Mutations in a minibinder against 4a-hydroxytetrahydrobiopterin dehydratase

The target is 4a-hydroxytetrahydrobiopterin dehydratase from Gammaproteobacteria.

Target sequence: MLVKKFTFDDYETALAFTNAVAELAEAEGHHPKLILEWGLVYVSWWTHKINGLHKNDFICAAKTDLLYQS

Starting binder sequence: QSLKEILFERLRNAEGDDTLVEASILMINFKSPGENVFIPDDPSKAERYFKIFKRNFKRELKDDKSISYSVELTKDKHIIILLKRN

Co-folded model of the target and the binder:
Amino acid sequence: MLVKKFTFDDYETALAFTNAVAELAEAEGHHPKLILEWGLVYVSWWTHKINGLHKNDFICAAKTDLLYQS
Amino acid sequence: QSLKEILFERLRNAEGDDTLVEASILMINFKSPGENVFIPDDPSKAERYFKIFKRNFKRELKDDKSISYSVELTKDKHIIILLKRN
Repeated sequence: MLVKKFTFDDYETALAFTNAVAELAEAEGHHPKLILEWGLVYVSWWTHKINGLHKNDFICAAKTDLLYQS
Repeated sequence: QSLKEILFERLRNAEGDDTLVEASILMINFKSPGENVFIPDDPSKAERYFKIFKRNFKRELKDDKSISYSVELTKDKHIIILLKRN
């Protein structure tokens, strides 16, 4: 499981980021745990029981970082 | 084909411990500042994964003074990877 906290100035910008991550998840066919708080979003990429290391978790986490930097 | 797409493809094609090697390169090239917490599915493998991450971050960033990093293994077998741009 790969976890990162993202910070924002208010609830509305955190909500917009949460929605952007949800769109990414649908496009990738891989879905994270999302926790939205005031000015905070926790994103946890997790793969249920696969053979090998969690490649999609690392890929989706990298794409999530790109969303945050945009 | 962009560098990002090449790195994604390299990671998808990696096997075994090489997956952690390619994951380290991906994290470094995306240069996202902050704390990344990796929690292994199997806690008994955490020390091995930690050593692989630590070696790979050291190797990839050996002469790159633009990036500070740390790799830490916690008591709870979490691997904390911190990246910071100088």

Every structure and effect described here is a computed prediction rather than a measurement.

1. The V37E variant's predicted affinity for the target falls sharply. In the starting design, V37 lies in the binder's first strand and forms a backbone-to-backbone hydrogen bond with target strand residue V3. With glutamate, no reliable binding arrangement emerges. The backbone atoms are still available, but valine favors an extended strand more than glutamate does, so the pairing may be destabilized. The starting design remains the current lead.

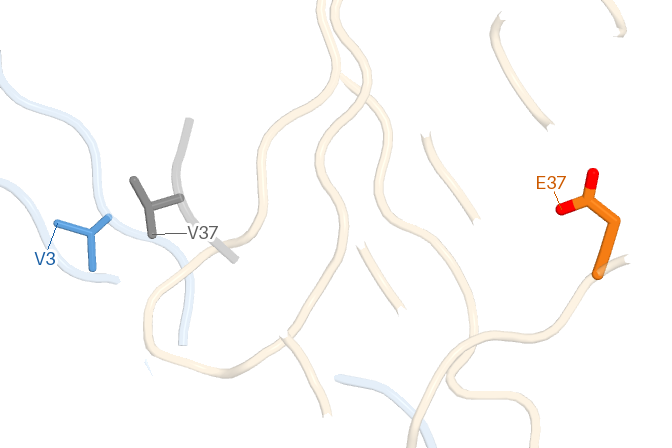
V37E overlaid on the starting pose near target V3, with the old side chain gray, the new one orange and the target in blue. Throughout, dashed lines are the polar contacts of just the one model drawn; the text goes by what most predictions agree on, which may be fewer bonds.

2. Introduced together, F38W and D41Y are predicted to impair binding severely. Binder F38, in the first strand, rests against target L2 and F58, while binder loop residue D41 hydrogen-bonds to target H54. The double mutant cannot be placed on the target with confidence. Both replacements are larger and might crowd the interface, but their effects cannot be separated. Neither is kept.

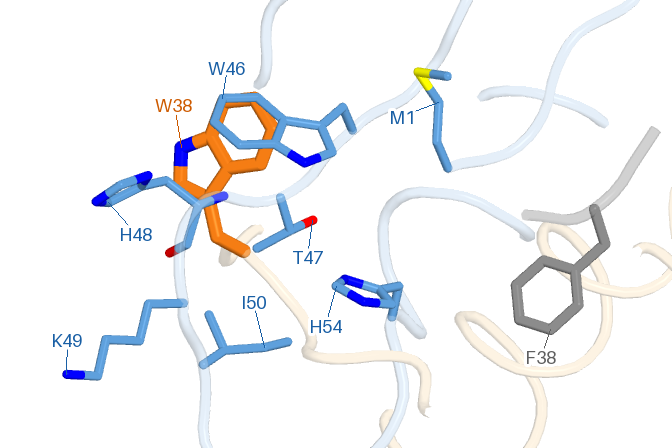
F38W overlaid on the starting pose, with target residues including M1, W46, I50 and H54.

3. The prediction for L20I is strongly affinity-reducing. L20, in the binder's second helix, makes a nonpolar contact with target loop residue L53; the isoleucine design has no dependable bound structure. Branching closer to the backbone could disturb the helix or its fit, although the contacts do not explain so large a response to so conservative a mutation. Leucine stays.

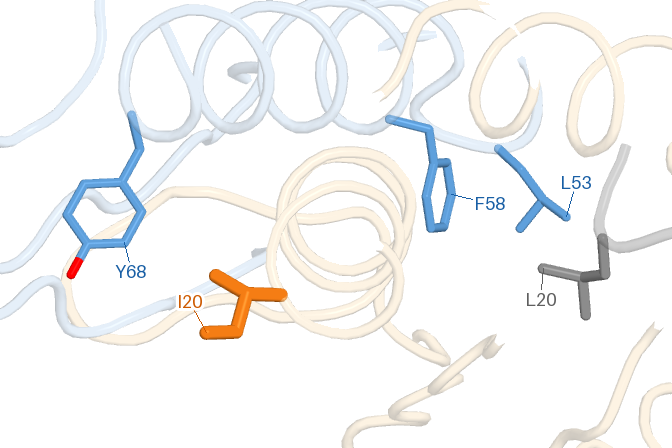
L20I superimposed on the starting pose, with target L53, F58 and Y68.

4. Binding after A14K and L20Q is expected to be greatly reduced. The backbone of binder loop residue A14 hydrogen-bonds to target K55, and binder L20 meets target L53. The mutant's position on the target is uncertain. Lysine would bring a positive charge near another lysine, and glutamine would put a polar amide into a hydrophobic contact. Either could be responsible, and both are dropped.

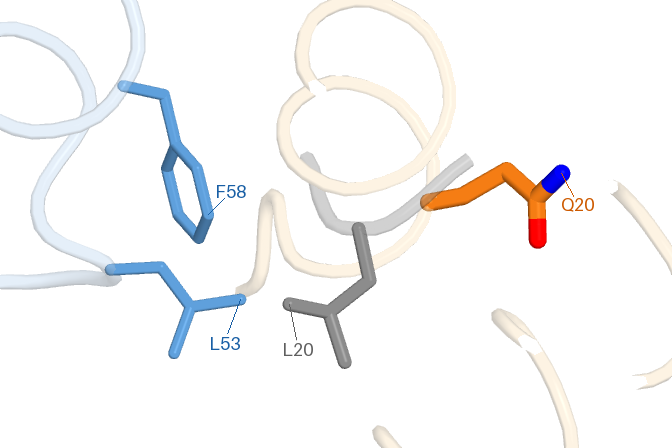
L20Q overlaid on the starting pose beside target L53 and F58.

5. In the mutant carrying A14V and I39D, modelled binding is greatly diminished. Binder A14 originally bonds to target K55, while binder strand residue I39 engages target M1 through both a backbone hydrogen bond and packing. No convincing complex is obtained after the mutations. Aspartate is a poor strand former and a poor partner for methionine, but valine could also strain the loop at position 14. The current lead is unchanged.

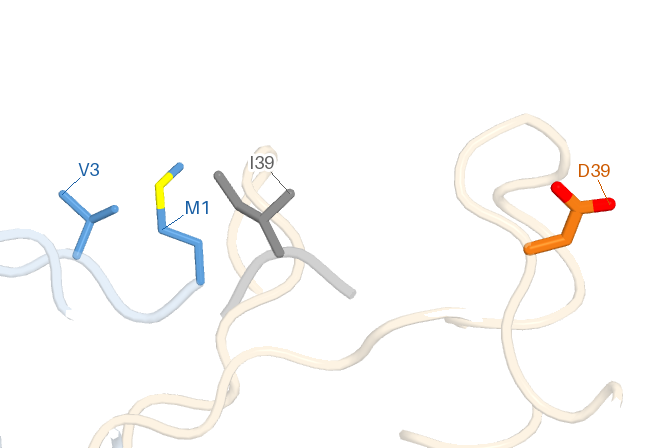
I39D superimposed on the starting pose beside target M1 and V3.

6. The L11D variant's computed affinity decreases steeply. From the binder's first helix, L11 lies against target helix residues K55 and I59. Aspartate leaves the binder without a well-defined placement. A short, charged side chain probably cannot replace leucine on this patch, where shielding a carboxylate from water would be costly even with a lysine nearby. The mutation is discarded.

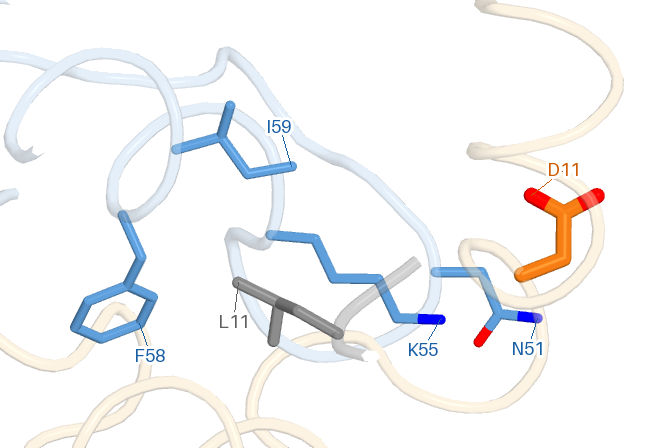
L11D overlaid on the starting pose, with target N51, K55, F58 and I59.

7. Introduced alone, A14Q is predicted to impair binding severely. Binder A14 reaches target K55 through its backbone, yet the glutamine design yields no trustworthy complex. All three larger residues tried here occur in much poorer designs, suggesting that the loop needs a small side chain, though only glutamine is tested in isolation. Alanine is retained.

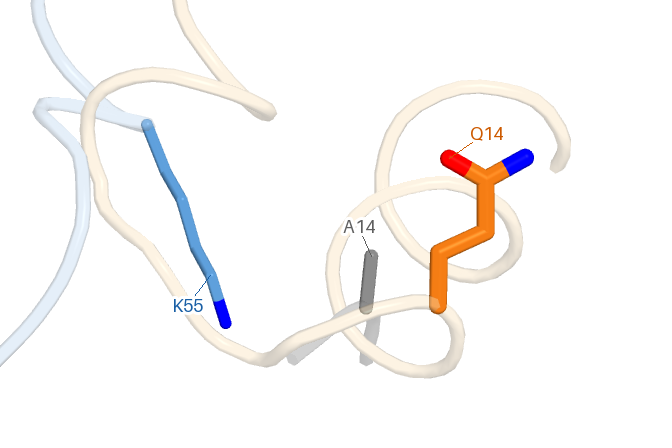
A14Q superimposed on the starting pose near target K55.

8. The prediction for K31G is affinity-enhancing. Binder loop residue K31 only grazes target Q69, and glycine likewise only brushes target D65 and Q69. The main changes lie elsewhere: binder F8 gains target A62 and L66, binder L11 exchanges target K55 for F58, and binder F30 loses target A62. Glycine's backbone freedom may let the first helix settle more fully onto the target's hydrophobic surface. This design becomes the current lead.

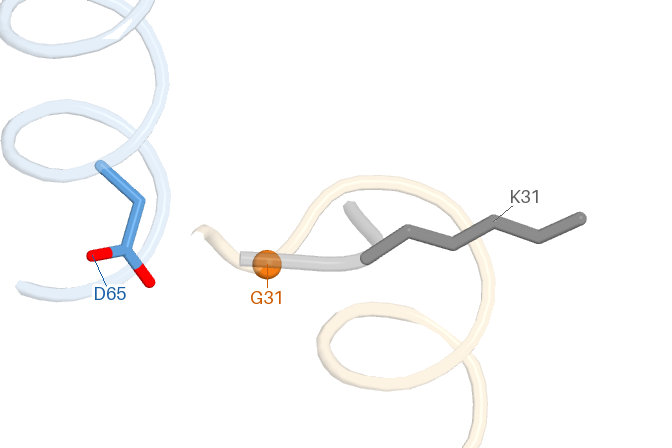
K31G shown with target D65.

9. Binding after N36Y is expected to improve. In the binder's first strand, N36 contacts only target K4. Tyrosine lies against target L2, K4 and D65 and hydrogen-bonds to the latter two, while binder S32 gains a backbone hydrogen bond to target D65. A ring tipped with a hydroxyl plausibly suits this mix of nonpolar and charged neighbors. N36Y joins K31G in the current lead.

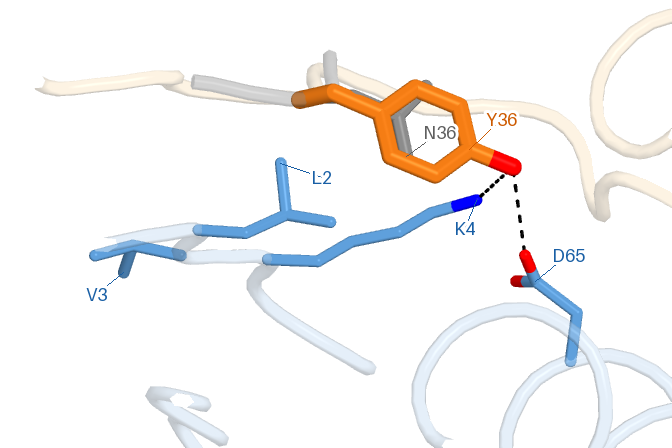
N36Y shown with target L2, V3, K4 and D65.

10. In the mutant carrying D41S and F53N, modelled binding is diminished. Binder D41 makes only glancing contacts in the current lead, whereas serine meets target N51 and hydrogen-bonds to its backbone. In the binder's third helix, F53 contacts target F58, but asparagine finds no consistent partner. Among other shifts, binder F38 also leaves target F58. Poorer coverage of that aromatic ring may outweigh the new bond, although neither mutation is isolated. Both are set aside.

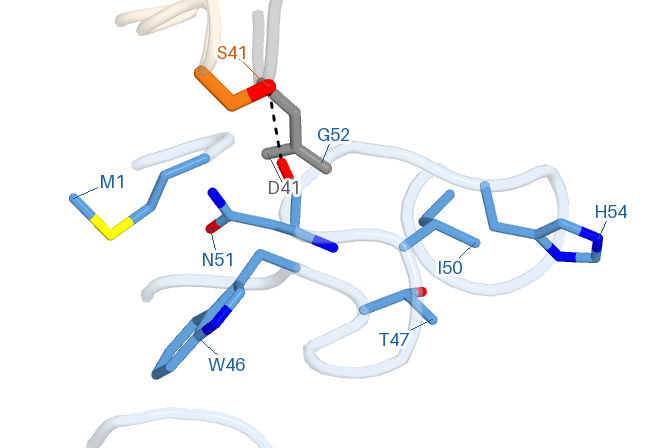
D41S shown with target residues including I50, N51, G52 and H54.

11. The Y36E variant's predicted affinity is roughly maintained. Glutamate keeps the contacts with target L2 and K4, but loses tyrosine's hydrogen bonds and sits near the like charge of target D65. Binder F53 also loses target F58. Those hydrogen bonds thus appear dispensable. Reaching target L2, which tyrosine and glutamate do and asparagine does not, may matter more. The current lead keeps Y36.

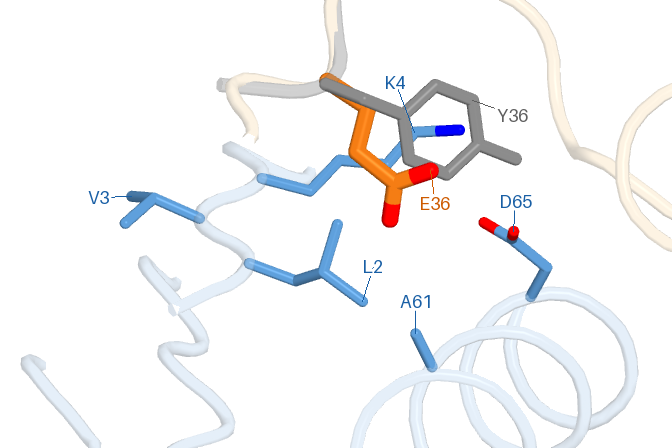
Y36E shown with target L2, V3, K4, A61 and D65.

12. Introduced together, L26W and F38M are predicted to impair binding severely. In the binder's second helix, tryptophan retains leucine's contact with target A62 and adds L66, but binder F8 and F30 both lose that target leucine. At binder position 38, methionine contacts target L2 and F58 where phenylalanine met H54 and F58. The bulky indole may displace its neighbors, or the ring at position 38 may be missed. Neither mutation is carried forward.

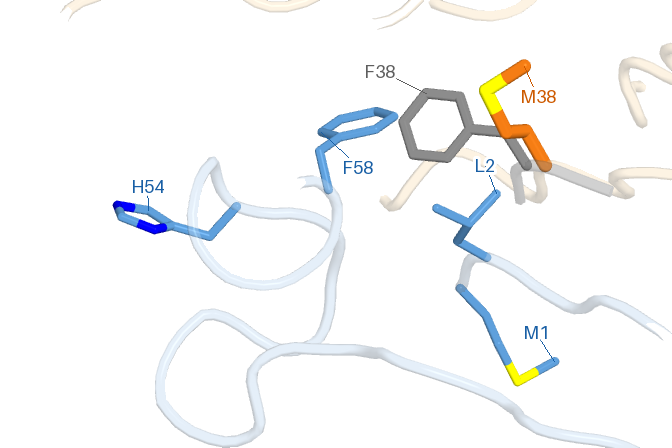
F38M shown with target M1, L2, H54 and F58.

13. The prediction for L26V is approximately affinity-neutral. Binder L26 rests on target A62, which the shorter valine scarcely reaches. Meanwhile, target I59 loses binder F8 and gains binder R12. Close packing from position 26 therefore seems to contribute little, or to be easily compensated. The current lead retains leucine.

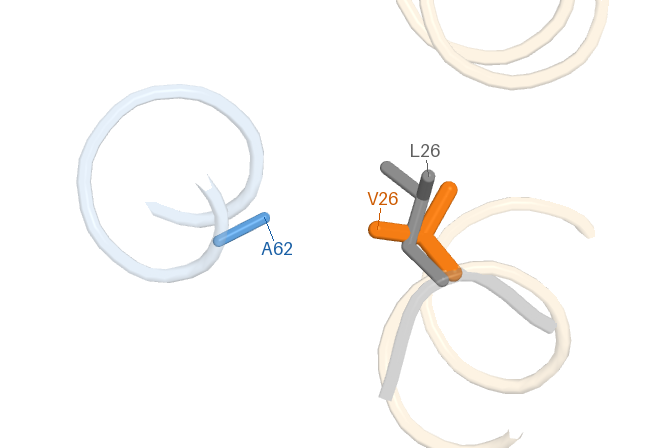
L26V shown with target A62.

14. Binding after L11T is expected to be greatly reduced. Binder L11 covers target F58 and I59, whereas threonine makes no lasting target contact. The backbone hydrogen bond from binder R12 to target K55 also disappears, and gains elsewhere, including a salt bridge from binder E22 to target K55, do not compensate. Together with L11D, this suggests that position 11 needs a sizeable hydrophobic residue suited to a helix. Leucine stays.

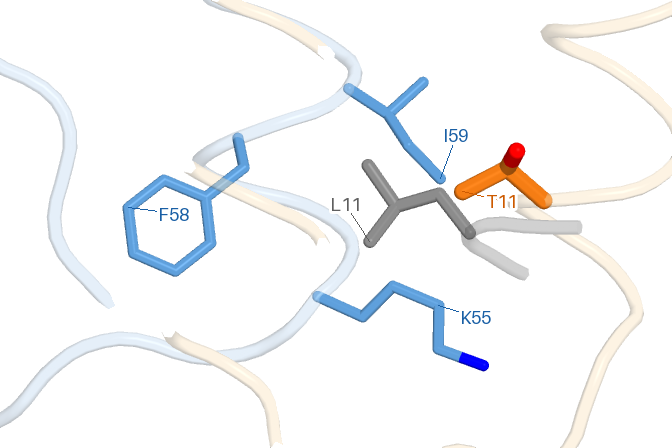
L11T shown with target K55, F58 and I59.

15. In mutant S32G, modelled binding is greatly diminished. Binder loop residue S32 hydrogen-bonds to target K4 and D65 through both backbone and side chain, and nestles against target D65, Y68 and Q69. Glycine preserves only the backbone bond to target K4, and a new backbone bond from binder P33 to that lysine does not make up the difference. The serine hydroxyl probably anchors the loop at this charged pair. S32 is retained.

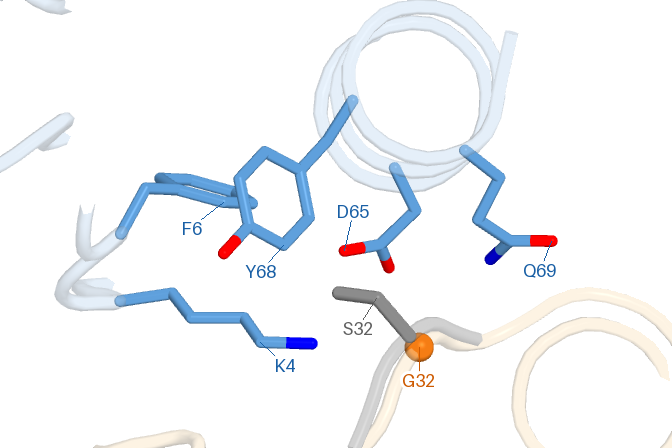
S32G shown with target K4, F6, D65, Y68 and Q69.

16. With T19I and P33D, the variant's predicted affinity increases. In the binder's second helix, isoleucine meets the same target residues as threonine: L53, K55 and F58. Binder loop position 33 only skims target K4, before and after. Binder F38 gains target M1 and L53, while binder F53 loses target F58. Replacing a hydroxyl with hydrocarbon on a largely nonpolar patch is a plausible benefit, but removing proline could also relax the loop. Both mutations enter the current lead.

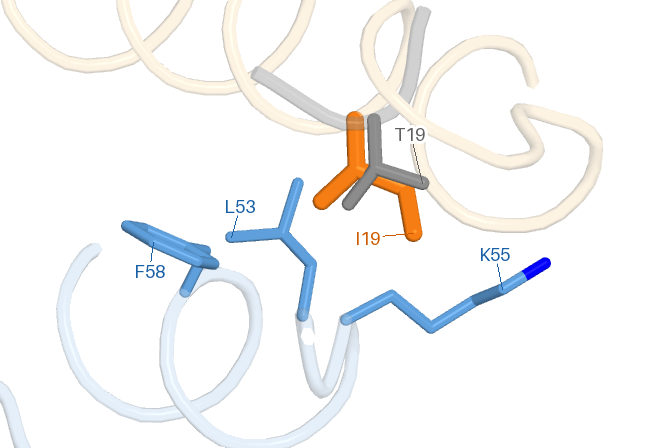
T19I shown with target L53, K55 and F58.

17. Introduced into this binder, D41E has little predicted effect on binding. Binder D41 hydrogen-bonds to target H54 in the current lead; the longer glutamate makes only marginal contact with target T47, I50, N51 and H54. Binder S32 gains packing against target D65. The bond to the histidine, which comes and goes among the leads, appears to be a minor contributor. Aspartate is kept.

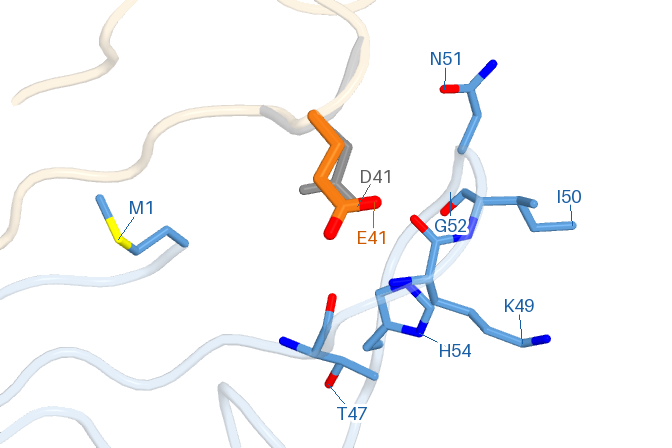
D41E shown with target residues including T47, I50, N51 and H54.

18. The prediction for G31D with F38L is strongly affinity-reducing. Where binder G31 hardly meets the target, aspartate presses against target D65, bringing two negative charges together. Leucine at binder position 38 keeps target L2, L53 and F58 but loses M1. Binder I19 and L20 both lose target L53, and binder Y36 loses its hydrogen bond to target K4. Repulsion, reduced loop freedom and the missing ring could each contribute. Neither mutation is adopted.

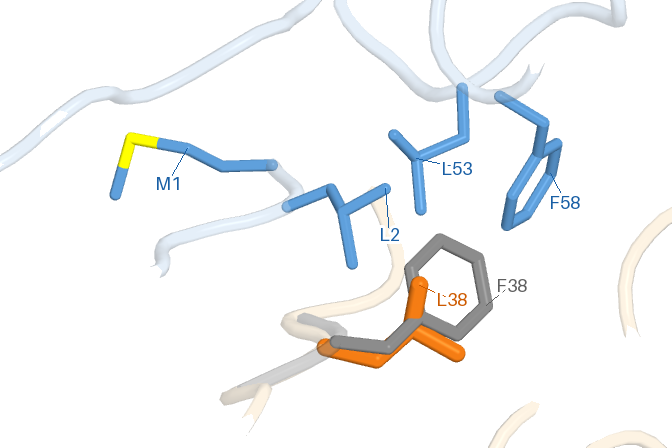
F38L shown with target M1, L2, L53 and F58.

The best design overall carries K31G, N36Y, T19I and P33D. Its predicted binding is far better than that of the starting design, and its interface is modelled with confidence.

Final binder sequence: QSLKEILFERLRNAEGDDILVEASILMINFGSDGEYVFIPDDPSKAERYFKIFKRNFKRELKDDKSISYSVELTKDKHIIILLKRN

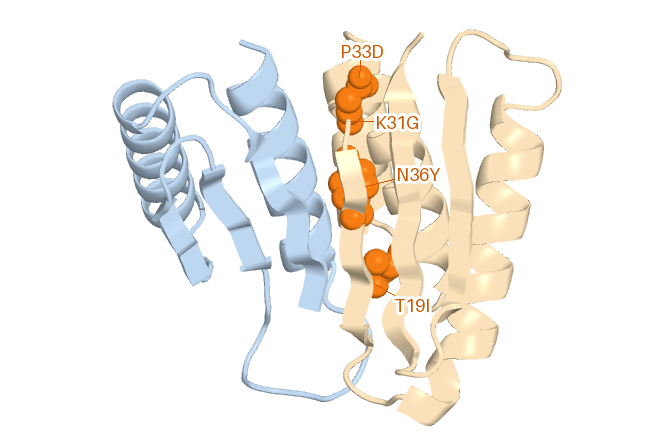
The whole final complex, with the target pale blue, the binder pale orange and the side chains that differ from the start as orange spheres.

The predictions favor a binder that covers the target's hydrophobic surface at L53, F58, I59, A62 and L66 with well-fitted nonpolar side chains. Binder F8, L11, I19, L20, A23, M27, F30 and F38 supply most of this cover. Leucine is preferred at position 11, where short polar or charged residues do badly, and at position 20, where even isoleucine does. Isoleucine at 19 is favored in combination with D33. Phenylalanine is the safest choice at 38, although every replacement there comes with a second mutation.

Beside this surface, the predictions favor strand-forming residues at binder positions 37 and 39, pairing with target V3 and M1, and serine at binder position 32, bonding to target K4 and D65. They also favor alanine at binder position 14, glycine at 31, and a side chain at 36 long enough to reach target L2. The binder tolerates valine at 26 and glutamate at 36 or 41. The clearest things to avoid are polar residues at position 11, glutamate at 37, a larger side chain at 14 and loss of the hydroxyl at 32. Paired mutations suggest, less certainly, also avoiding tryptophan at 26, aspartate at 31 or 39, and asparagine at 53.